# A nanobody on a CARD domain: reading the interface trial by trial

## The two chains

The target is a CARD domain-containing protein from *Oncorhynchus*, the genus of Pacific salmon and trout. CARD domains are small helical modules best known for binding to one another. The sequence used may be only one domain of the full protein.

Target sequence: LAVDQLRFVRPKFVENVTEPTIKRLLDGLLQKKVVNDDEKDSVNVIAERADKARAIIDMVLKKGINACLILKTLLCEFDPFFFSDLCLS

The binder is a nanobody, a single antibody domain that meets its target mainly through three loops, CDR1, CDR2 and CDR3.

Starting nanobody: QVQLVESGGGLVQAGGSLRLSCTASGYIGKFNLLAWYRQAPGKERELVAAIDKGGTTKYADSVKGRFTISRDNTKNTVSLQMDSLKPEDTAVYYCNAILLRRELPIIDLFWGQGTQVTVSS

Both chains are numbered sequentially as shown, so the nanobody's numbers do not follow an antibody numbering scheme. All the structures and binding outcomes below were computed; none was measured in a laboratory.

## The site at the start

The nanobody sat on a largely helical surface of the target. Part of that surface is nonpolar: Leu69, Ile70, Cys76, Pro80, Phe81, Phe83 and Leu88. Charged residues lie among them, including Lys32, Lys72, Glu77 and Asp85.

Target Phe81 was the busiest point. Binder residues Leu33 in CDR1 and Ala50, Asp52, Thr56 and Lys58 in CDR2 all packed against it, and Leu33 also touched Pro80. CDR3 covered the rest. Its Ile107 reached Lys72, Thr73, Cys76 and Phe83, its Leu100 met Thr73 and Glu77, and its Pro105 rested on Leu69 and Ile70. Near the end of the target chain, binder residues Ile98 and Leu109 packed against Leu88. Two framework side chains added hydrogen bonds to the target's backbone, Tyr37 at Ser84 and Arg45 at Leu88.

Each trial below changed the template, meaning the best design so far. A variant replaced the template only if the model ranked it better.

## Phe81 and Leu88

Trial 1 combined D52W + K58V + I98F. By the model, the variant was far less likely to bind, so the template stayed as it was. Asp52 and Lys58 had packed on target Phe81, and Ile98 on Phe83 and Leu88. The model could not place the new side chains reliably, so their contacts are unknown. The mutations removed two charges and added two bulky aromatic rings, which may have been too much to fit, but the trial cannot say which change mattered.

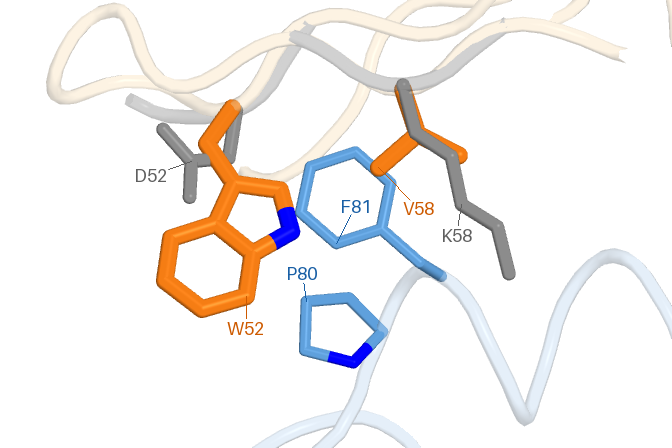
D52W and K58V laid onto the earlier design's pose, beside target Pro80 and Phe81, with old side chains in gray, new ones in orange and the target's residues in blue. Throughout, dashed lines are the polar contacts of just the one model drawn; the text follows the consensus of the predictions, so the two can differ.

Trial 2 paired I98T + L109F, both in CDR3. The result was a predicted loss, and neither mutation was kept. In the template, Ile98 packed on target Phe83 and Leu88, and Leu109 also packed on Leu88. No trustworthy arrangement emerged for the replacements. Thr98 is more polar than isoleucine, which probably suits these nonpolar neighbors less well, though Phe109 may have contributed too.

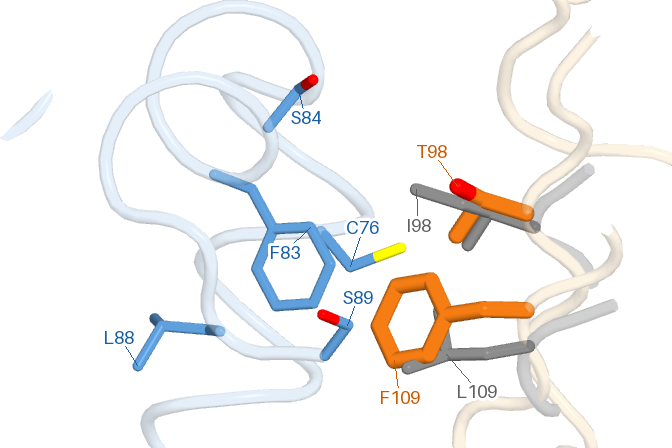
I98T and L109F near target Cys76, Phe83, Ser84, Leu88 and Ser89.

Trial 3 made a single mutation, L33T, in CDR1. It brought a large predicted loss, and Leu33 stayed. That leucine had packed on both Pro80 and Phe81 of the target. The contacts of Thr33 could not be modeled with confidence, but threonine is smaller and more polar, so it likely offers less nonpolar surface to those two residues. Because nothing else changed, the loss belongs to this mutation.

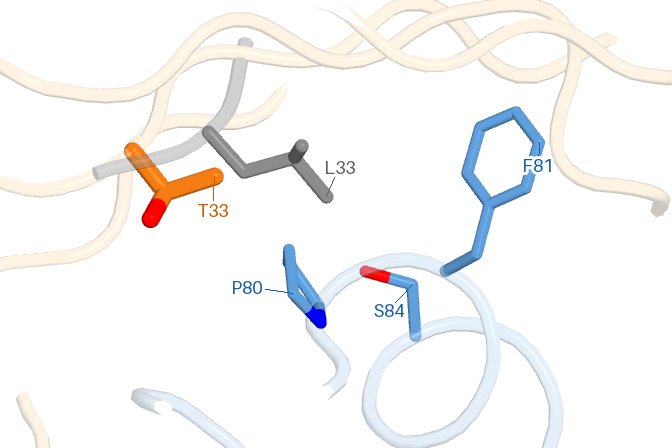
L33T near target Pro80, Phe81 and Ser84.

## The middle of CDR3 and its neighbors

Trial 4 joined I51L in CDR2 with I107V in CDR3. The model rated the pair less likely to bind, and the template was unchanged. Residue 51 made only marginal contact with target Phe81 before and after. Val107 kept Thr73, Cys76 and Phe83 but let go of Lys72, as might be expected of a smaller side chain. Elsewhere, the hydrogen bonds from Tyr37 and Arg45 disappeared, as did Ile98's contact with Leu88, while Asn32 gained one with Cys76. The two mutations were not tested apart.

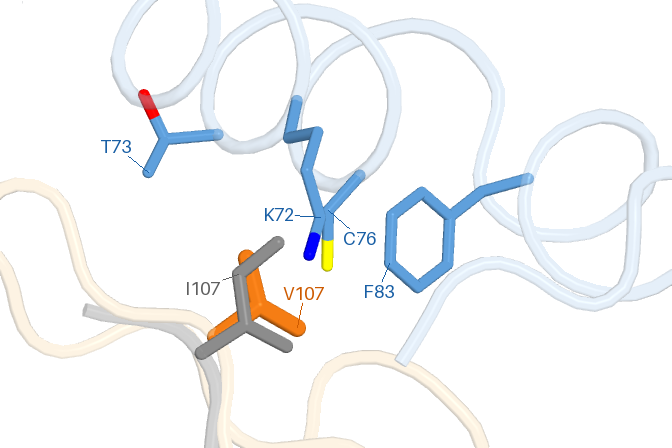
I107V near target Lys72, Thr73, Cys76 and Phe83.

Trial 5 tested L33H + A50Y. The predicted loss was large, and both original residues remained. Leu33 had covered target Pro80 and Phe81, and the small Ala50 had packed on Phe81 as well. The new contacts could not be resolved. Histidine is more polar than leucine and tyrosine much larger than alanine, so either could plausibly have disturbed the packing around Phe81.

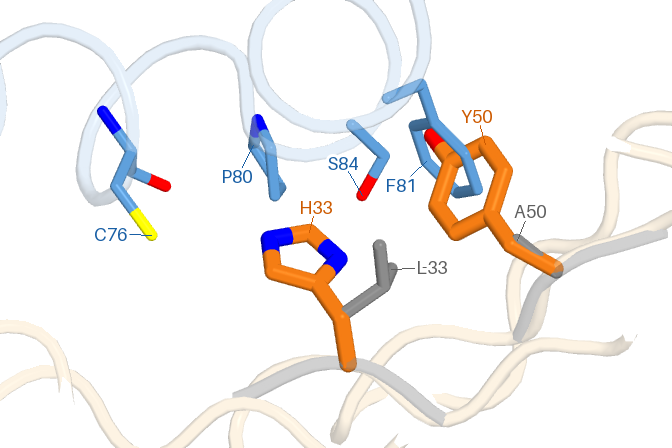
L33H and A50Y laid onto the earlier design's pose, near target Cys76, Pro80, Phe81 and Ser84.

Trial 6 changed only L100I, in CDR3. Predicted binding was essentially level with the template, which kept Leu100. The leucine had packed on target Thr73 and Glu77; the isoleucine held Glu77 and exchanged Thr73 for Cys76. The two side chains are equal in size and equally nonpolar, which probably explains why so little changed.

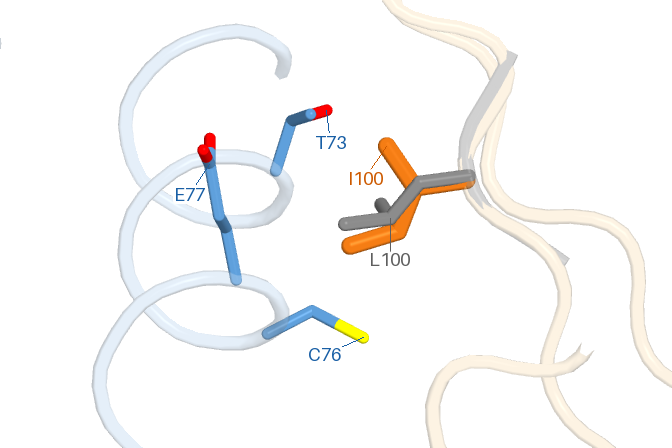
L100I near target Thr73, Cys76 and Glu77.

Trial 7 made one mutation, N96Y, also in CDR3. This was a predicted gain, and Tyr96 was carried forward in the new template. The residue itself had only grazed target Leu88 and now only grazed Ser84. Around it, Asn32 picked up Cys76, Ile98 moved from Leu88 to Ser84, and Pro105 reached Thr73, while the hydrogen bonds from Tyr37 and Arg45 were lost. With contacts both won and lost, the picture does not explain the improvement.

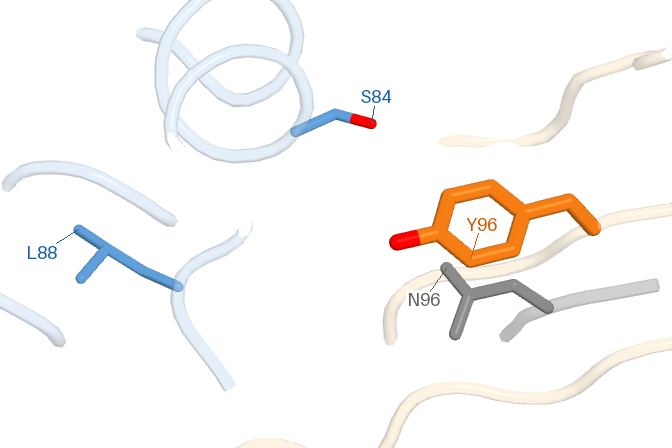
N96Y near target Ser84 and Leu88.

## CDR2 on Phe81, CDR3 on Ile70

Trial 8 combined D52L + T56S in CDR2. The variant was far less likely to bind, by the model, and was dropped. Leu52 kept target Phe81 and even added Pro80, whereas Ser56 hardly met Phe81, which Thr56 had packed against. Contacts from Asn32 to Cys76 and from Pro105 to Thr73 also went. Extra nonpolar contact at position 52 was evidently not enough to rescue the pair; losing aspartate's negative charge may have cost something, though the contacts show no partner for it.

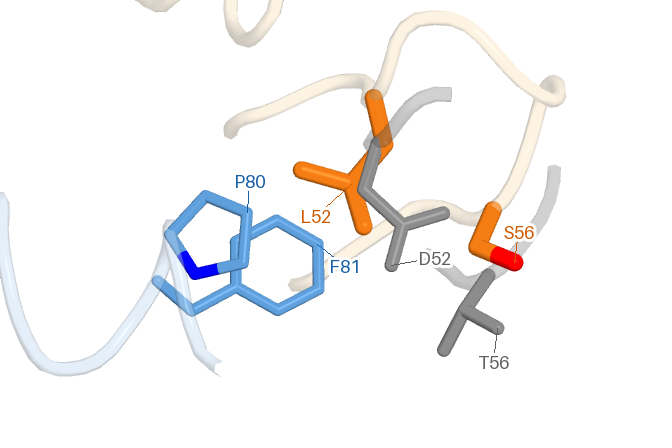
D52L and T56S near target Pro80 and Phe81.

Trial 9 brought together T56A in CDR2 and P105L in CDR3. The model predicted a gain, and both mutations joined the template. Ala56 still packed on target Phe81, as Thr56 had. Leu105 held Thr73 and added Ile70, and Leu100 regained its contact with Glu77. Leucine is a larger nonpolar side chain than proline, which plausibly suits Ile70, but the pair was tested only together and the credit cannot be divided.

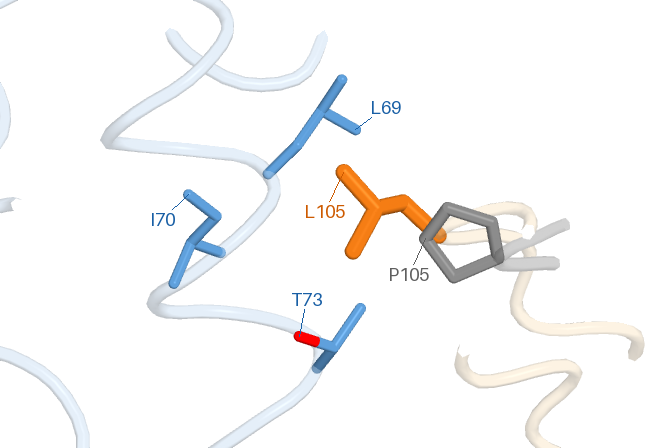
P105L near target Leu69, Ile70 and Thr73.

Trial 10 altered three residues, L33V + A50L + I51S. It gave a large predicted loss, and the template was retained. Val33 kept target Pro80 but lost Phe81, consistent with its smaller size. Leu50 packed on both Pro80 and Phe81, while Ser51 had no lasting contact. At the same time Asp52 and Ala56 both came away from Phe81, and Tyr37's hydrogen bond to Ser84 vanished. One larger side chain at position 50 did not make up for the others' lost hold, and the three effects cannot be separated.

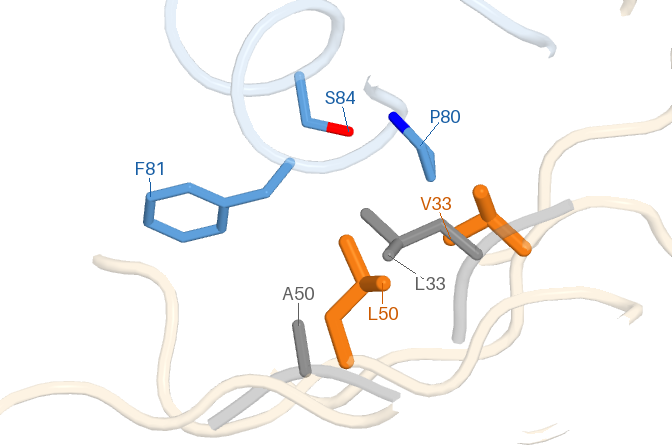
L33V and A50L near target Pro80, Phe81 and Ser84.

Trial 11 tried A56D + L100I + I107V. The result was a predicted loss, so none was kept. Asp56 scarcely touched target Phe81, where Ala56 had packed. Ile100 again traded Thr73 for Cys76 while keeping Glu77, and Val107 retained all four of its predecessor's contacts. A charged side chain facing the nonpolar Phe81 is a plausible cause, although the smaller valine may also have played a part.

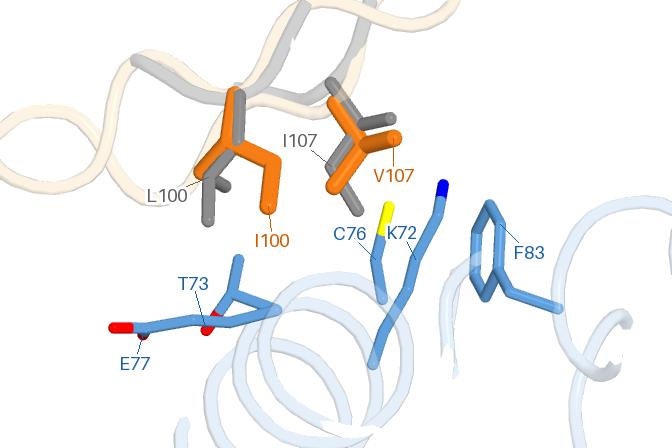
I107V and L100I near target Lys72, Thr73, Cys76, Glu77 and Phe83.

## From Pro80 around to Leu88

Trial 12 introduced L33F + L100W. Predicted binding fell sharply, and both leucines stayed. Leu33 had packed on target Pro80 and Phe81, and Leu100 on Thr73 and Glu77. Where the two aromatic side chains would settle could not be determined. Both are bulkier than leucine, so crowding is a reasonable suspicion, at one position or both.

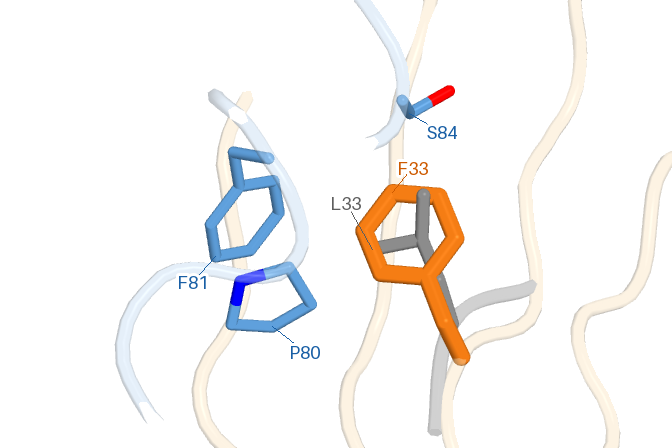
L33F near target Pro80, Phe81 and Ser84.

Trial 13 grouped G29S in CDR1 with Y96N and L109I in CDR3. The model favored the variant, a predicted gain, and all three mutations entered the template. Y96N restored the starting residue, which once more only brushed target Leu88. Position 29 had no steady contact either way. Ile109 packed on Leu88, where Leu109 had been resting on Ser89, and Ile98 recovered Leu88 too. Fuller nonpolar cover of Leu88 may have helped, but no single mutation can be credited.

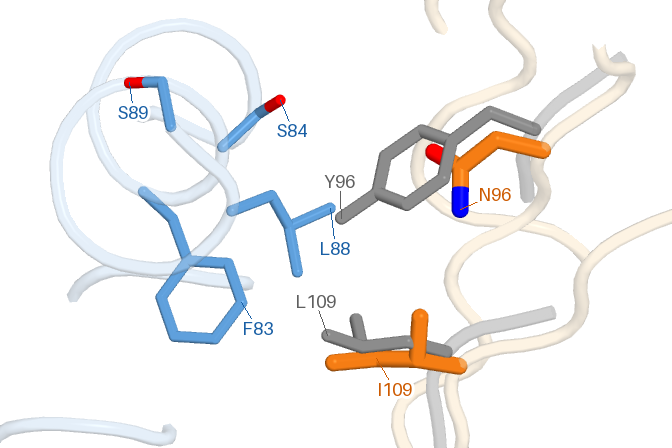
L109I and Y96N near target Phe83, Ser84, Leu88 and Ser89.

Trial 14 tested N32H + A56I + L105F. The outcome was a large predicted loss, and the template stood. His32 lost Asn32's contact with target Cys76. Ile56 still packed on Phe81. Phe105 kept Ile70 and Thr73 but exchanged Leu69 for Lys32. Tyr37 gained a hydrogen bond to the backbone of Ser84 and packing on Leu88, so the variant was not short of contacts. The larger ring at 105 may fit less well than leucine, but three changes at once leave this open.

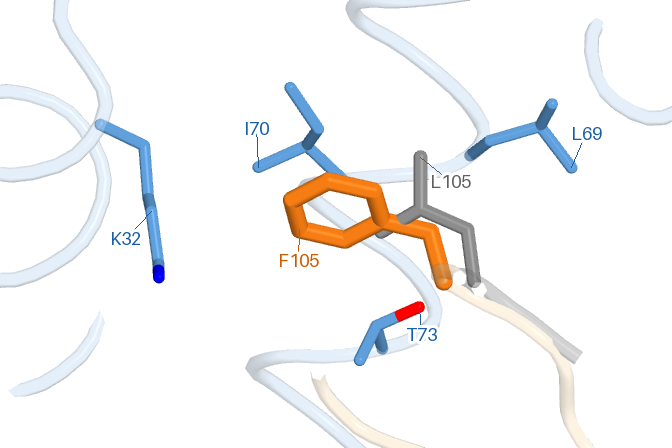
L105F near target Lys32, Leu69, Ile70 and Thr73.

Trial 15 put together L100Y + L105Y + I109V. By the model, it was far less likely to bind, and the template did not change. Tyr100 kept target Thr73 and Glu77. Tyr105, however, gave up Leu69, Ile70 and Thr73 and packed only on Lys32, and Val109 shifted from Leu88 to Ser89. Framework residues gained contacts at Ser84 and Asp85 without rescuing the design. Tyrosine's polar hydroxyl probably suits the nonpolar patch at 105 less well than leucine does, though the share of each mutation is unknown.

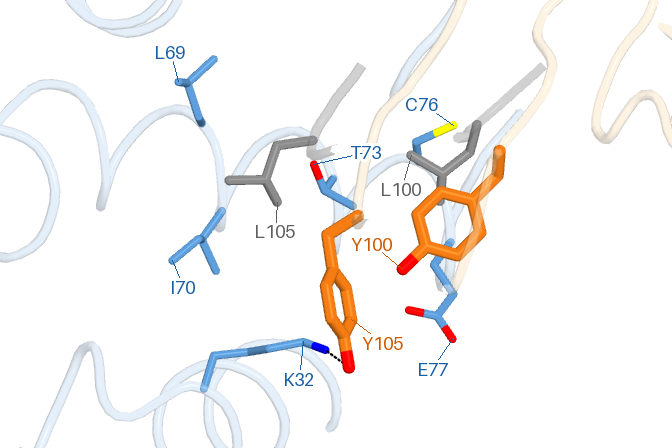
L105Y and L100Y near target Lys32, Leu69, Ile70, Thr73, Cys76 and Glu77.

## CDR3 and the Phe81 side together

Trial 16 changed I98V + L100P + I107L, all in CDR3. This too was a large predicted loss, and nothing was carried forward. Val98 lost target Ser84 and Leu88 and turned to Cys76, while keeping Phe83. Pro100 gave up Thr73 and Glu77 for Cys76. Leu107 preserved every contact of Ile107. New hydrogen bonds from Asn32 and Tyr37 did not offset the damage. Proline is rigid and may have disturbed the loop, but the trial does not isolate it.

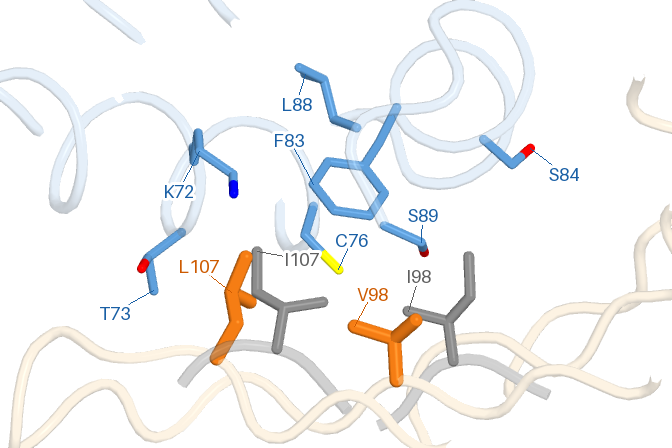
I107L and I98V near target Lys72, Thr73, Cys76, Phe83, Ser84, Leu88 and Ser89.

Trial 17 combined L33F + D52W + L100F. The model again predicted a large loss, and the template was kept. The original residues had covered target Pro80 and Phe81 on one side and Thr73 and Glu77 on the other. The replacements' contacts remained uncertain. Three larger aromatic side chains arriving together could well have crowded the interface, though which one did the harm cannot be told.

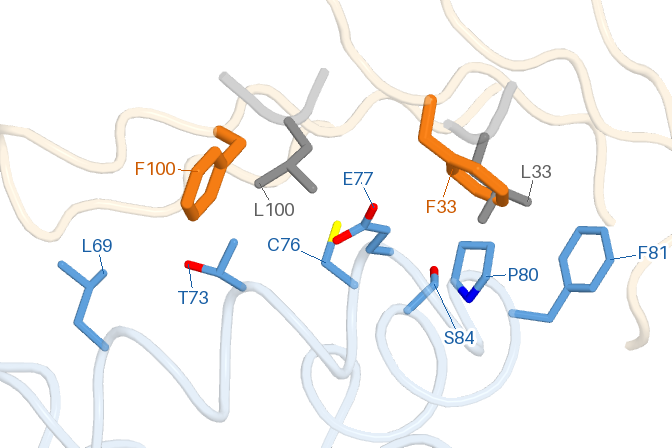
L33F and L100F near target Leu69, Thr73, Cys76, Glu77, Pro80, Phe81 and Ser84.

Trial 18 joined A50K + T57Y in CDR2 with I98L in CDR3. The variant was less likely to bind, by the model, and was set aside. Lys50 looked productive: it still packed on target Phe81, hydrogen-bonded to that residue's backbone and formed a salt bridge with Asp85. Tyr57 remained at the margin of Phe81. Leu98, however, kept only Phe83, losing Ser84 and Leu88. That lost cover may have outweighed the new charge pair, but the mutations were not separated.

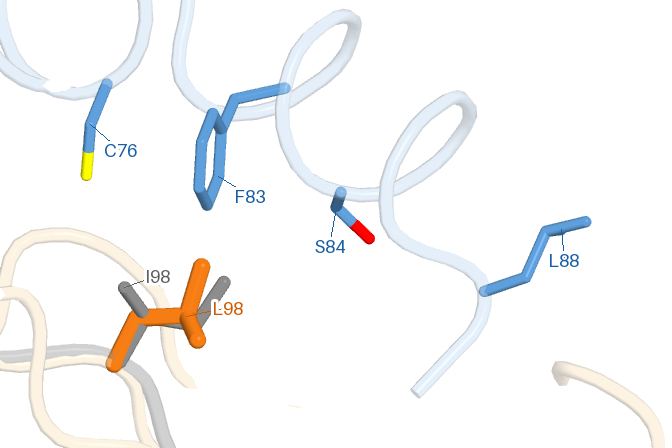
I98L near target Cys76, Phe83, Ser84 and Leu88.

Trial 19 tested L33M + D52N + K58R. It ended in a predicted loss, and the template stayed. On contacts alone the variant looked sound: Met33 kept target Pro80 and Phe81 and added Ser84, Asn52 still packed on Phe81, and Arg58 did the same while forming a salt bridge with Asp85. The contacts therefore do not account for the loss. D52N did remove a negative charge, which is one possible factor.

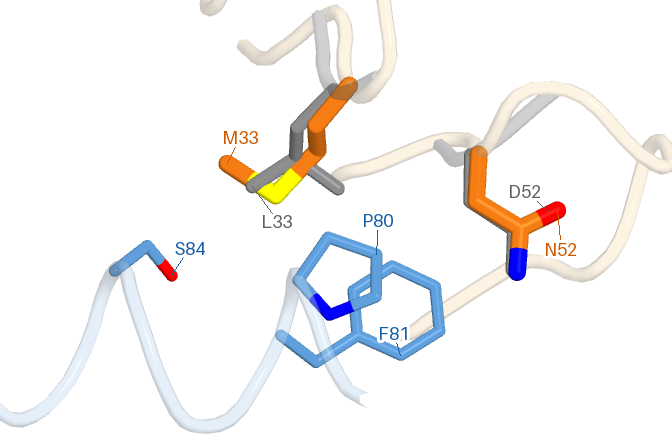
L33M and D52N near target Pro80, Phe81 and Ser84.

## The finished design

The best design overall was the template set in trial 13. It differs from the starting nanobody by G29S + T56A + P105L + L109I, and the model rated it far more likely to bind than the start.

Final nanobody: QVQLVESGGGLVQAGGSLRLSCTASGYISKFNLLAWYRQAPGKERELVAAIDKGGATKYADSVKGRFTISRDNTKNTVSLQMDSLKPEDTAVYYCNAILLRRELLIIDIFWGQGTQVTVSS

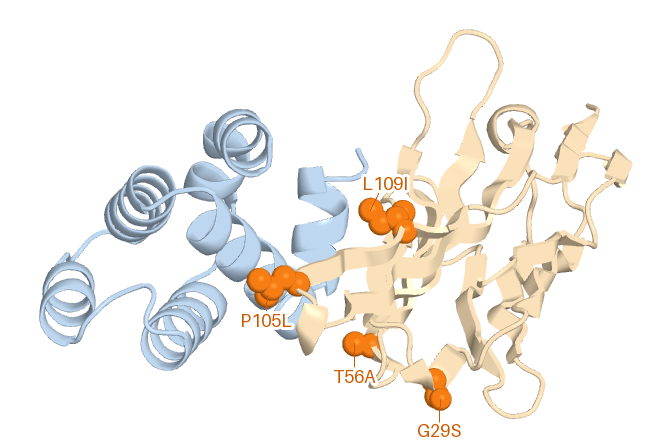
The whole final complex, with the target in pale blue, the binder in pale orange and the side chains that differ from the start as orange spheres.

## What this target wants from a binder

The predictions favor a mostly nonpolar interface, closely matched in size. Leucine at binder position 33 is the clearest case. It packs on target Pro80 and Phe81, and every replacement tried came with a predicted loss. Only threonine was tested alone, but smaller, more polar and bulkier side chains all fared poorly.

Around Phe81, the predictions favor keeping Ala50, Asp52 and Lys58, and a small, uncharged residue at 56, where alanine served well. Each replacement at 52 removed the negative charge and each accompanied a loss, always alongside other mutations. New salt bridges to Asp85, from position 50 or 58, did not bring a predicted gain in the combinations tried.

In CDR3, leucine at 105 suits the patch formed by Leu69, Ile70 and Thr73, while the aromatic replacements there came with large predicted losses. Position 100 accepts leucine or isoleucine about equally when changed alone; aromatic residues and proline appeared only in variants that did much worse. Isoleucine is the best supported choice at 98 and 107, and at 109, where it covers Leu88. Position 96 is less settled, since tyrosine helped alone but the later return to asparagine came within an improved combination.

The final model also shows Arg102 in a salt bridge with Glu77, though close to the like-charged Lys32; no trial tested it. The broader caution is that added contacts did not reliably mean better predicted binding. What the predictions favor is preserving the snug nonpolar cover from Pro80 and Phe81 across to Ile70 and Leu88, and avoiding oversized rings or misplaced polarity within it.